Designing a helical minibinder against an ATP-binding protein from Bacteroidota

The target surface that concerns us is a group of helices with two characters. Oily and aromatic side chains offer a greasy floor, while acidic and basic ones around them offer charges to pair with. A binder here has to satisfy both. The target is an ATP-binding protein from a Bacteroidota bacterium, and the sequence shown may be only one of its domains.

Target sequence: MEKLTLGKNTLLSYQGQLNFEIIGHLLNSLKDETDARNIPLSHYKKILSVMIEILENVFKYNEFFEHASYLFPNHAPMFYIEQSDEGYLLVSGNPILNKDIEKLQKHIDHINALDKEGLRQLFRTTLTNGEFSSKGGAGLGFIEMAKVSGEKIVYSFTPIDETYSYYTCKIIISNKALSAE

On this target, the greasy part includes F20, I23, L27, L48, I52 and F59. The charged part includes the acids E21, E53 and E56 and the base K45.

The binder is a 63-residue minibinder built from three helices.

Starting binder sequence: VRRLTRDLLNIVDLLFDAFGDEDNFEDVVAYILRFVRRFASHYDPDDVRYVFRYIEERIRRRR

This is the structural model for those sequences.
């Protein structure tokens, strides 16, 4: 388990494999840290909802590499949350198959192109018509993150080798989003 | 209670405590169930059944 050595601006930081024990500890640590800093409940709820979607996505991809972690000694899954004058930044990273990049990129780009009404419509369509597949449950997660954040999802892919890349996802919950309902 | 089952129950409790009073309670329940189902394959079926029963009990106690 990660030691609680937090900088002034860092609410939470972790690097390593994910499992239910680790996810549980991270969620509890968020609650403890937000309480200690007197972060409003409304902020905590928004941070929590984005964090859950991020961790679910990281866990989904990590299950392909759980027993192959020795293949990625320098590219372990990671997650951190920073508080700044601009709001909260949530960042995750994990290995992903190169063959999955195009689908993921198209999905995020589609979401990033939508306004609030478009996001509501995509959510309803995804929930009701079954495009939410058993292997693609992450579709609703990105929609939820975009709705809570109100900002574009920032992502990147850095090649590891011919089969894998390191996927990084950044979500900002801006002060403007925090002031909104 | 096994450590693994305890960890999952703690997560379920945390999610209910954080979101359980929202106007869209049905959406909260669906979200929690999706979360548990995503990870269910990593657990003993009896432990998964226990967790789902626990969720059902929390729902039943809600007004």
């Amino acid at each position: 388990m990660e030691k609680l050595t937090l900088g002034k601006n860092t609410l939470l930081s972790y690097q390593g494999q994910l499992n239910f024990e680790i996810i549980g500890h991270l969620l509890n640590s968020l609650k403890d840290e937000t309480d200690a800093r007197n972060i409003p409940l409304s902020h905590y709820k928004k941070i929590l909802s984005v964090m859950i979607e991020i961790l679910e996505n990281v866990f989904k991809y990590n299950e392909f590499f759980e027993h192959a972690s020795y293949l990625f000694p320098n590219h372990a899954p990671m997650f951190y949350i920073e508080q700044s004058d601009e709001g909260y930044l949530l960042v995750s990273g994990n290995p992903i198959l190169n063959k999955d990049i195009e689908k993921l990129q198209k999905h995020i780009d589609h979401i990033n192109a939508l306004d609030k009404e478009g996001l509501r419509q995509l959510f309803r369509t995804t929930l009701t018509n079954g495009e939410f597949s058993s292997k693609g449950g992450a579709g609703l997660g990105f929609i939820e993150m975009a709705k809570v954040s109100g900002e574009k999802i920032v992502y990147s892919f850095t090649p590891i080798d011919e089969t894998y890349s390191y996927y990084t996802c950044k979500i900002i919950i801006s002060n403007k989003a925090l002031s909104a309902e | 209670v096994r450590r693994l089952t305890r960890d999952l129950l703690n997560i379920v409790d945390l999610l209910f405590d954080a979101f359980g009073d929202e106007d869209n309670f049905e959406d909260v329940v669906a979200y929690i169930l999706r979360f548990v189902r995503r990870f269910a394959s990593h657990y003993d079926p009896d432990d998964v059944r226990y967790v789902f029963r626990y969720i059902e009990e929390r729902i039943r106690r809600r007004r």

The starting model gave no trustworthy placement on the target, so its contacts cannot be read. Every structure here was computed, and each change in binding was predicted, never measured. Each design below was made from the parent, meaning the best design so far, and replaced it only when it was predicted to bind better.

1. In silico, D7K with R34E was expected to lower affinity for the target, so the starting design remained the parent. Binder residue 7 lies in helix 1 and residue 34 in helix 2. D7K turned an acid into a base, and R34E did the reverse. Neither model placed the binder reliably, so the contacts do not explain the result, and the two mutations cannot be separated.

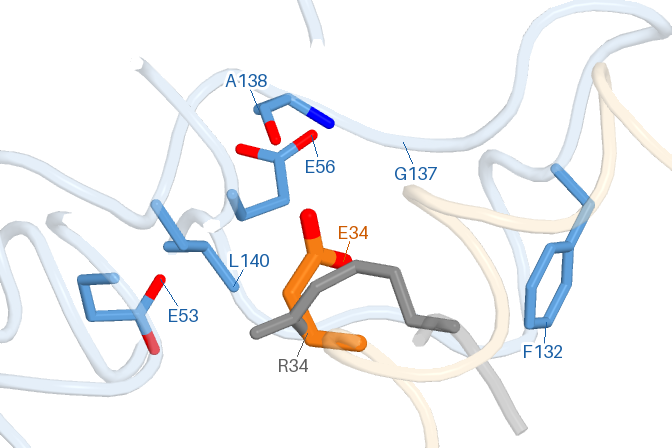
Close-up of R34E on the binder, with the old side chain in gray, the new one in orange and target residues E53, E56, F132, G137, A138 and L140 in blue. Dashes in these pictures mark polar contacts in a single prediction; the text goes by what most predictions agree on, which may be fewer bonds.

2. After E22D, Y43F and I59V, the predicted affinity for the target was higher, and this design became the new parent. Binder residues 22 and 43 sit in loops, and residue 59 in helix 3. The model now had a readable interface: D22 formed a salt bridge with target K45, and F43 packed against target F20. V59 made no lasting contact. An acid facing a base, and an aromatic ring on another, are both plausible sources of the gain, but the three mutations came together and none can be credited alone.

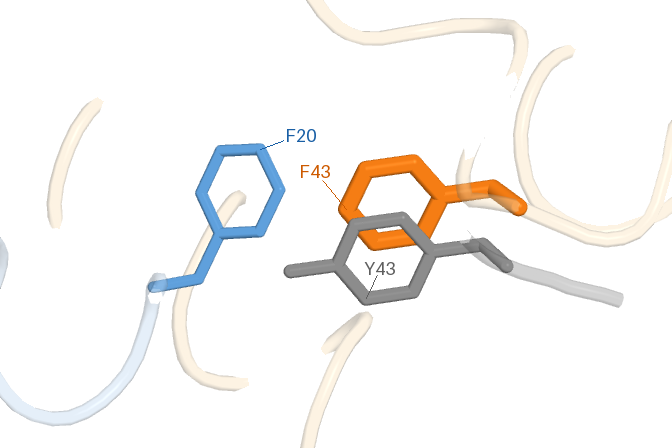
Close-up of Y43F on the binder, beside target F20.

3. Once L14F and A18S were introduced, the binder became a much weaker binder by prediction, and the parent was kept. Both residues are in helix 1. In the parent, L14 packed against target L27, N28 and L48, while A18 only grazed Y44, K45 and L48. With the mutations, no reliable placement remained. Phenylalanine is bulkier than leucine and may have fitted this pocket poorly, though A18S could have contributed.

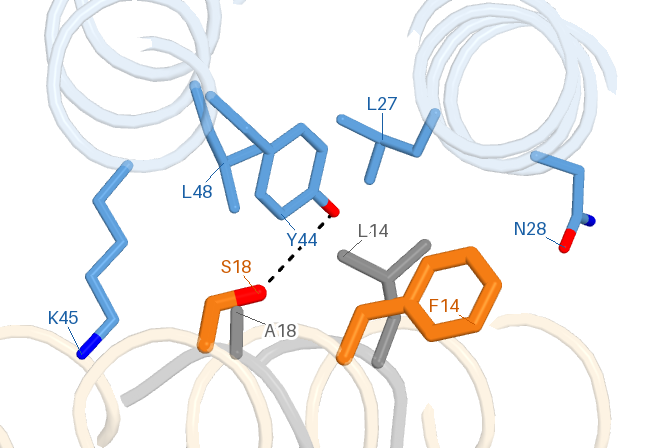
Close-up of L14F and A18S on the binder, near target L27, N28, Y44, K45 and L48.

4. Carrying L14H, the binder was predicted to be impaired in binding relative to the parent, which stayed in place. This mutation was made alone, so the loss belongs to position 14. The parent's leucine rested on target L27, N28 and L48; with histidine, the model lost its dependable pose. A likely reason is that histidine is more polar than leucine and so less at home against L27 and L48.

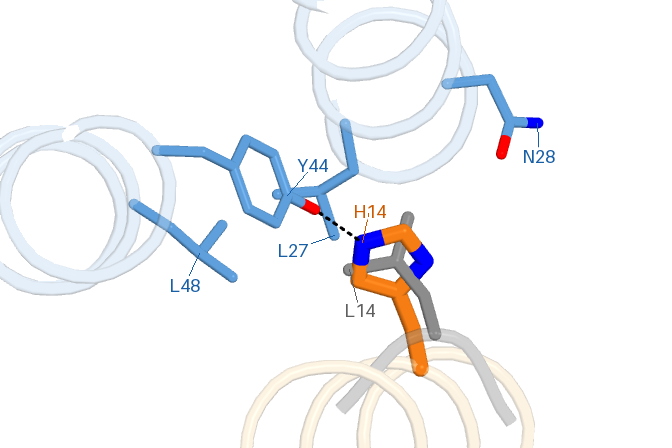
Close-up of L14H on the binder, near target L27, N28, Y44 and L48.

5. In silico, L14F, A18L and D22E together were expected to lower affinity for the target by a large margin, and the parent did not change. The parent's L14 contacts with L27, N28 and L48, its light A18 contacts and its D22 salt bridge to K45 could no longer be traced in a trustworthy model. D22E kept the negative charge, so loss of charge is not the explanation. Added bulk in helix 1 may be, but the design does not isolate it.

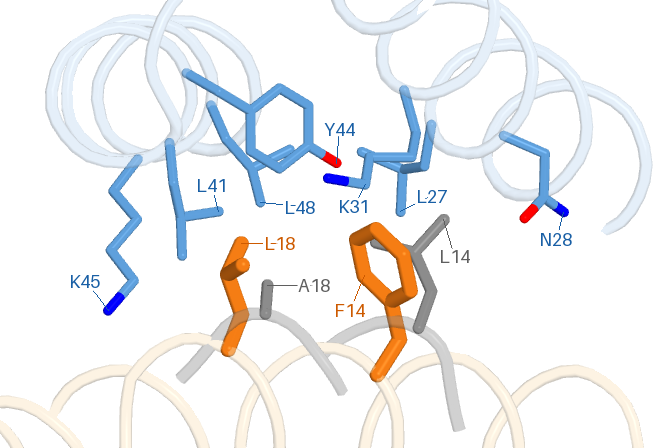
Close-up of L14F and A18L on the binder, near target L27, N28, K31, L41, Y44, K45 and L48.

6. After F39L, the predicted affinity for the target was lower, and the parent was retained. Residue 39 is in helix 2, where the parent's phenylalanine packed against target F20, E56 and F59. With leucine, the pose was no longer reliable. Leucine is greasy but has no aromatic ring, which probably matters beside two target phenylalanines.

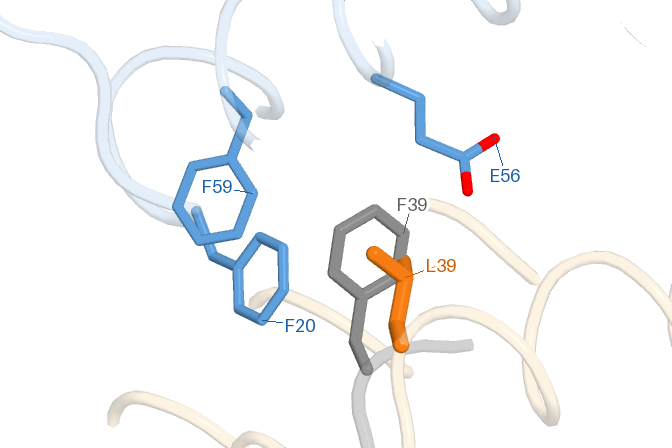
Close-up of F39L on the binder, near target F20, E56 and F59.

7. Once F19D and F43W were introduced, the binder became a far weaker binder in the predictions, and the parent was left as it was. F19, in helix 1, had packed against target K45 and L48; F43, in its loop, had packed against F20. Neither contact survived in a confident model. Aspartate is small and charged, so it probably could not replace phenylalanine's greasy contact with L48. How much the larger tryptophan at 43 added is unknown.

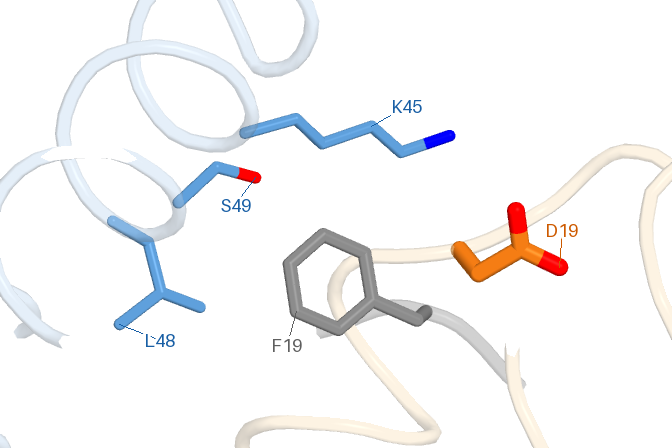
Close-up of F19D on the binder, near target K45, L48 and S49.

8. Carrying I11M, R34H and F39L, the binder was, by prediction, greatly impaired in binding relative to the parent, which was kept. In the parent, I11 of helix 1 packed on target G24 and L27, R34 of helix 2 formed a salt bridge with E53, and F39 covered F20, E56 and F59. All three sets of contacts went unresolved. F39L had already looked harmful alone, which may account for part of the loss; the shares of the other two are not known.

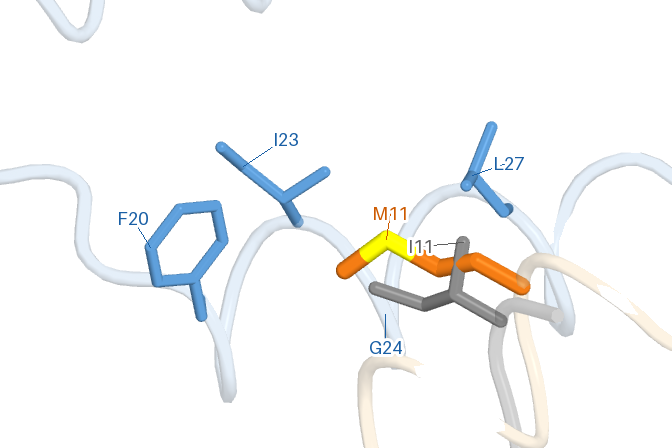
Close-up of I11M on the binder, near target F20, I23, G24 and L27.

9. In silico, L15R with F19M was expected to lower affinity for the target, leaving the parent in place. Both residues belong to helix 1. L15 had packed on target I52, and F19 on K45 and L48; the new model gave no dependable view of either. Arginine is charged, so it likely suited greasy I52 less well than leucine did. F19M also removed a ring, and the design does not say which change mattered more.

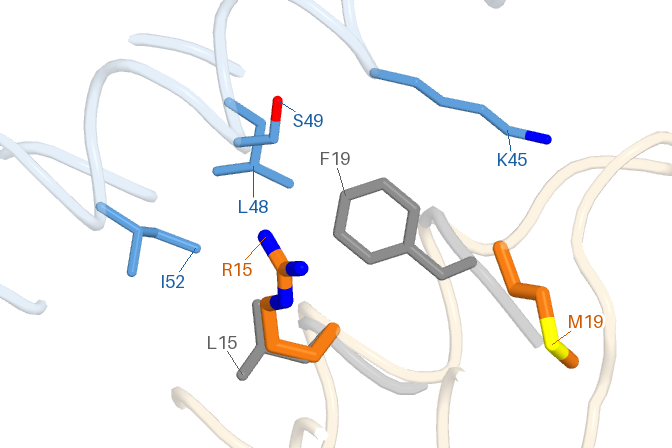
Close-up of L15R and F19M on the binder, laid onto the earlier design's pose near target K45, L48, S49 and I52.

10. After R34I, the predicted affinity for the target was lower, and the parent carried on. R34 in helix 2 had formed a salt bridge with target E53. Isoleucine has no charge and cannot make that bridge, and the model no longer settled on a credible pose. Since the mutation was alone, the loss can be assigned to it, with a greasy side chain beside an acid as a plausible cause.

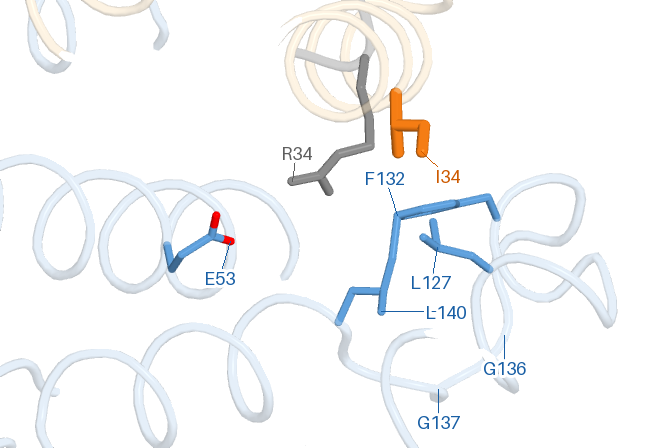
Close-up of R34I on the binder, near target E53, L127, F132, G136, G137 and L140.

11. Once L14M, L15W and F35Y were introduced, the binder became a much weaker binder by prediction, so the parent was not replaced. L14 had packed on target L27, N28 and L48, while L15 in helix 1 and F35 in helix 2 had both packed on I52. None of these contacts could be recovered with confidence. Three neighbouring parts of the greasy interface changed at once, so no single mutation can be blamed.

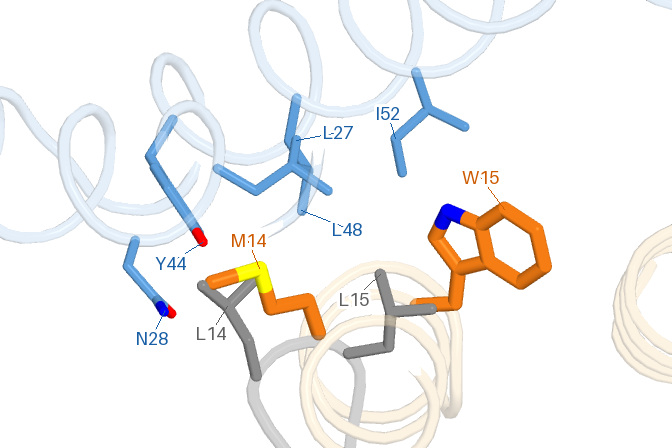
Close-up of L14M and L15W on the binder, near target L27, N28, Y44, L48 and I52.

12. Carrying F19M and D22Q, the binder was predicted to be impaired in binding relative to the parent, which remained. The parent used F19 to pack on target K45 and L48, and D22 to form a salt bridge with K45. Glutamine is neutral, so that bridge was no longer possible, and methionine has no ring. Either could have weakened the contact around K45, but the model offered no firm pose to check.

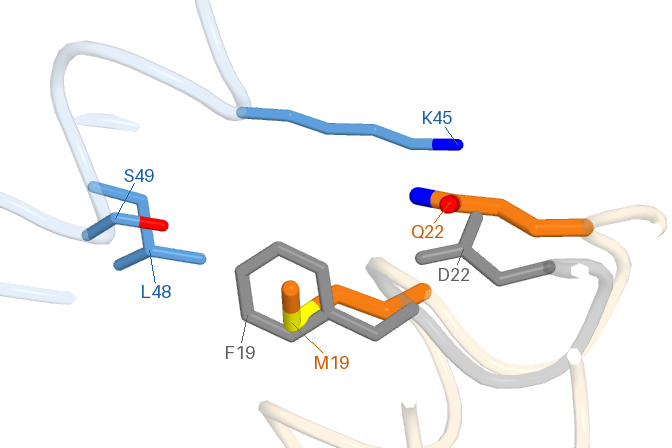
Close-up of F19M and D22Q on the binder, near target K45, L48 and S49.

13. In silico, F39L with H42R was expected to lower affinity for the target substantially, and the parent held its place. F39 had packed on target F20, E56 and F59. H42, in the loop after helix 2, had packed on F59 and E63 and hydrogen-bonded to E63. No reliable interface was left to compare. The leucine was already unfavorable alone; the effect of arginine, which could in principle pair with an acid, remains unclear.

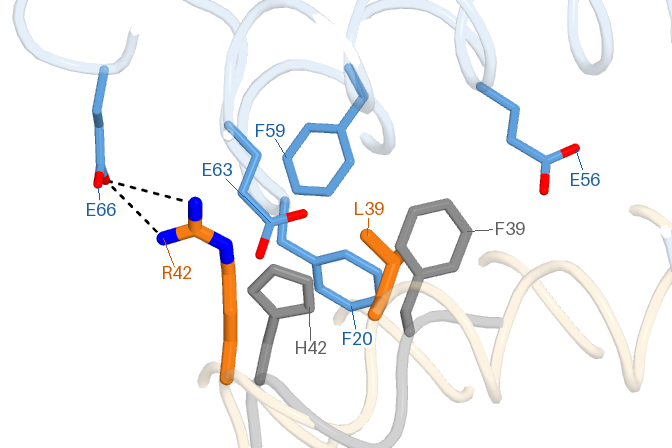
Close-up of F39L and H42R on the binder, near target F20, E56, F59, E63 and E66.

14. After D22K and R38K, the predicted affinity for the target was lower, and the parent was unchanged. This model could be read. K22 placed a positive charge close to target K45, where D22 had formed a salt bridge. In helix 2, K38 still packed on E56 and formed salt bridges with both E53 and E56, whereas R38 had bridged E56 only. Repulsion between the two lysines is the likelier reason for the loss, though the mutations were not tested apart.

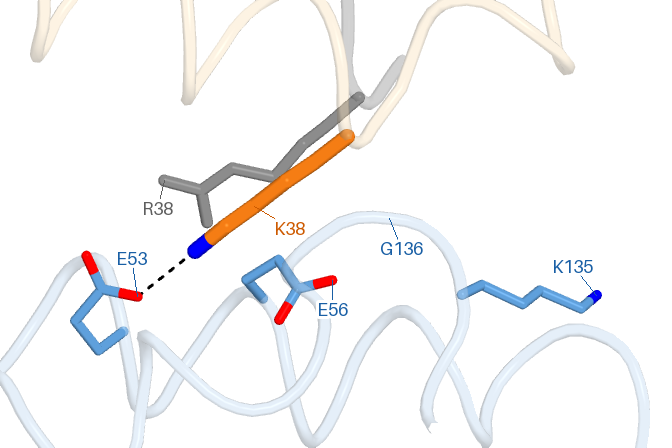
Close-up of R38K on the binder, near target E53, E56, K135 and G136.

15. Once R34S was introduced, the binder became neither a clearly tighter nor a clearly weaker binder by prediction, and the parent was kept. The salt bridge from R34 to target E53 was gone, and S34 only brushed F132 and L140. Elsewhere, I11 lost its packing on G24 and L14 its packing on N28. The contacts alone would suggest a loss, so they do not explain the near-even result. The bridge to E53 may be helpful without being essential.

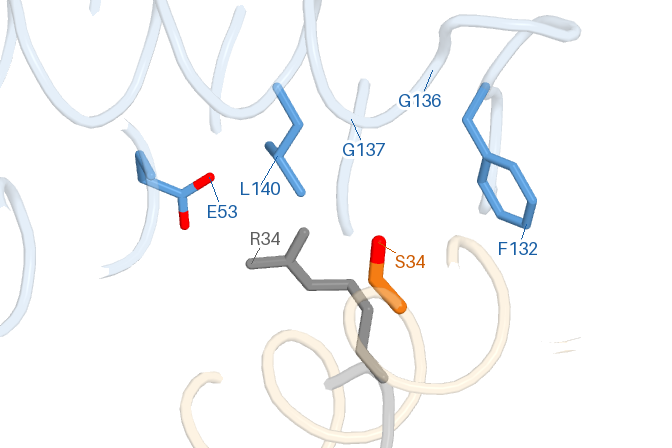
Close-up of R34S on the binder, near target E53, F132, G136, G137 and L140.

16. Carrying L14F and R38K, the binder was, in the predictions, severely impaired in binding relative to the parent, which stayed. L14 had packed on target L27, N28 and L48, and R38 had packed on and bridged E56. Neither could be followed in a confident pose. R38K kept the positive charge, so the extra size of phenylalanine at 14 is the more plausible suspect, but this pair does not prove it.

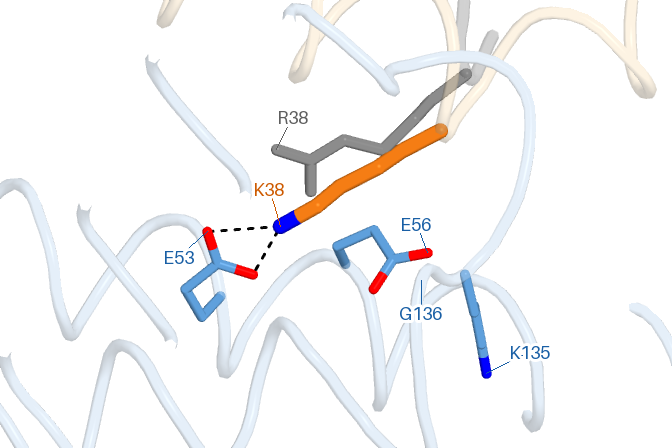
Close-up of R38K on the binder, near target E53, E56, K135 and G136.

17. In silico, F39Y was expected to raise affinity for the target by a large margin, and this design became the new parent. Y39 in helix 2 packed on target F20, I23 and F59, gaining I23 and losing the earlier contact with E56. Binder Y31 also lost a hydrogen bond to E53. Tyrosine keeps the aromatic ring that leucine lacked, which fits the results at this position, but the contacts do not show why it should beat phenylalanine by so much.

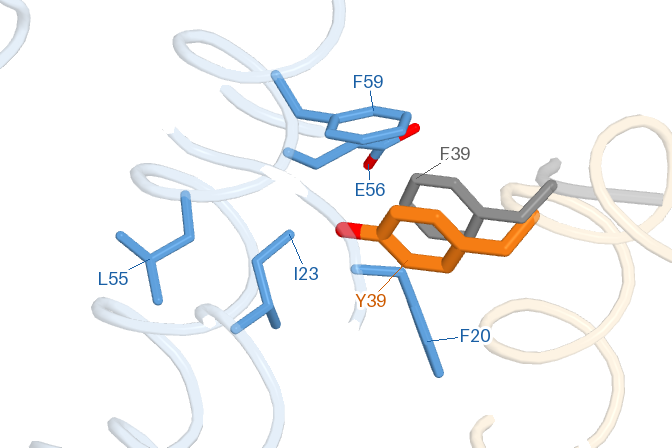
Close-up of F39Y on the binder, near target F20, I23, L55, E56 and F59.

18. After L8M and R38S, the predicted affinity for the target was higher, and this design became the parent. M8 in helix 1 packed on target F20, just as L8 had. In helix 2, R38 had formed salt bridges with E53 and E56; S38 kept only packing on E56. Losing two salt bridges would not normally suggest a gain, so the contacts leave the improvement unexplained, and credit cannot be divided between the mutations.

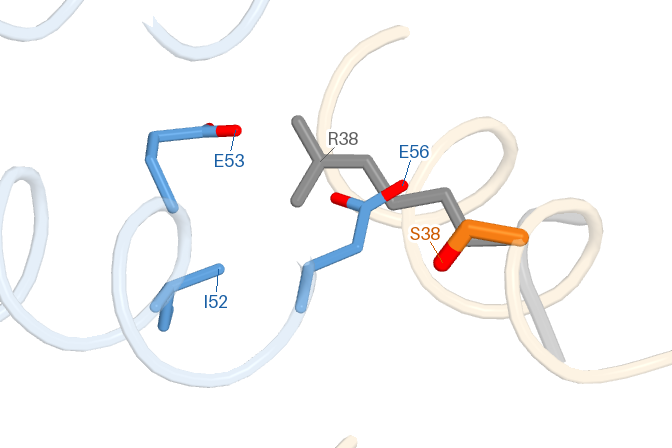
Close-up of R38S on the binder, near target I52, E53 and E56.

The best design overall was the eighteenth, which combined E22D, Y43F, I59V, F39Y, L8M and R38S. It was predicted to bind far better than the starting design, with a confidently modelled interface.

Final binder sequence: VRRLTRDMLNIVDLLFDAFGDDDNFEDVVAYILRFVRSYASHFDPDDVRYVFRYIEERVRRRR

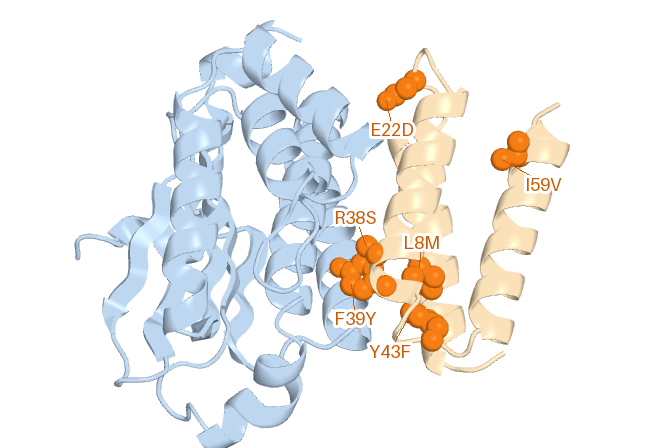
The whole final complex, with the target in pale blue, the binder in pale orange and the side chains that differ from the start as orange spheres.

What does this target want from a binder? The predictions favor a greasy strip along helix 1, with M8 and I11 on target F20, I11 also on G24 and L27, and L14 on L27, N28 and L48. Position 14 favors leucine: histidine alone was unfavorable, and phenylalanine and methionine appeared only in losing combinations. F19 covers K45 and L48, and its replacements also lost, though always alongside other mutations.

On helix 2, position 39 calls for an aromatic side chain against F20 and F59, with tyrosine favored over phenylalanine and leucine best avoided. F35 supports it by packing on F20 and I52, and F43 in the loop adds another ring on F20.

Charges should complement the target. D22 suits K45, and a lysine there is best avoided, although its test included a second mutation. R34 pairs with E53; isoleucine was unfavorable there, yet serine was nearly neutral, so the charge looks useful rather than required. Position 38 remains open: serine is in the best design, but it arrived with M8, and salt bridges to E53 and E56 did not by themselves predict a better binder.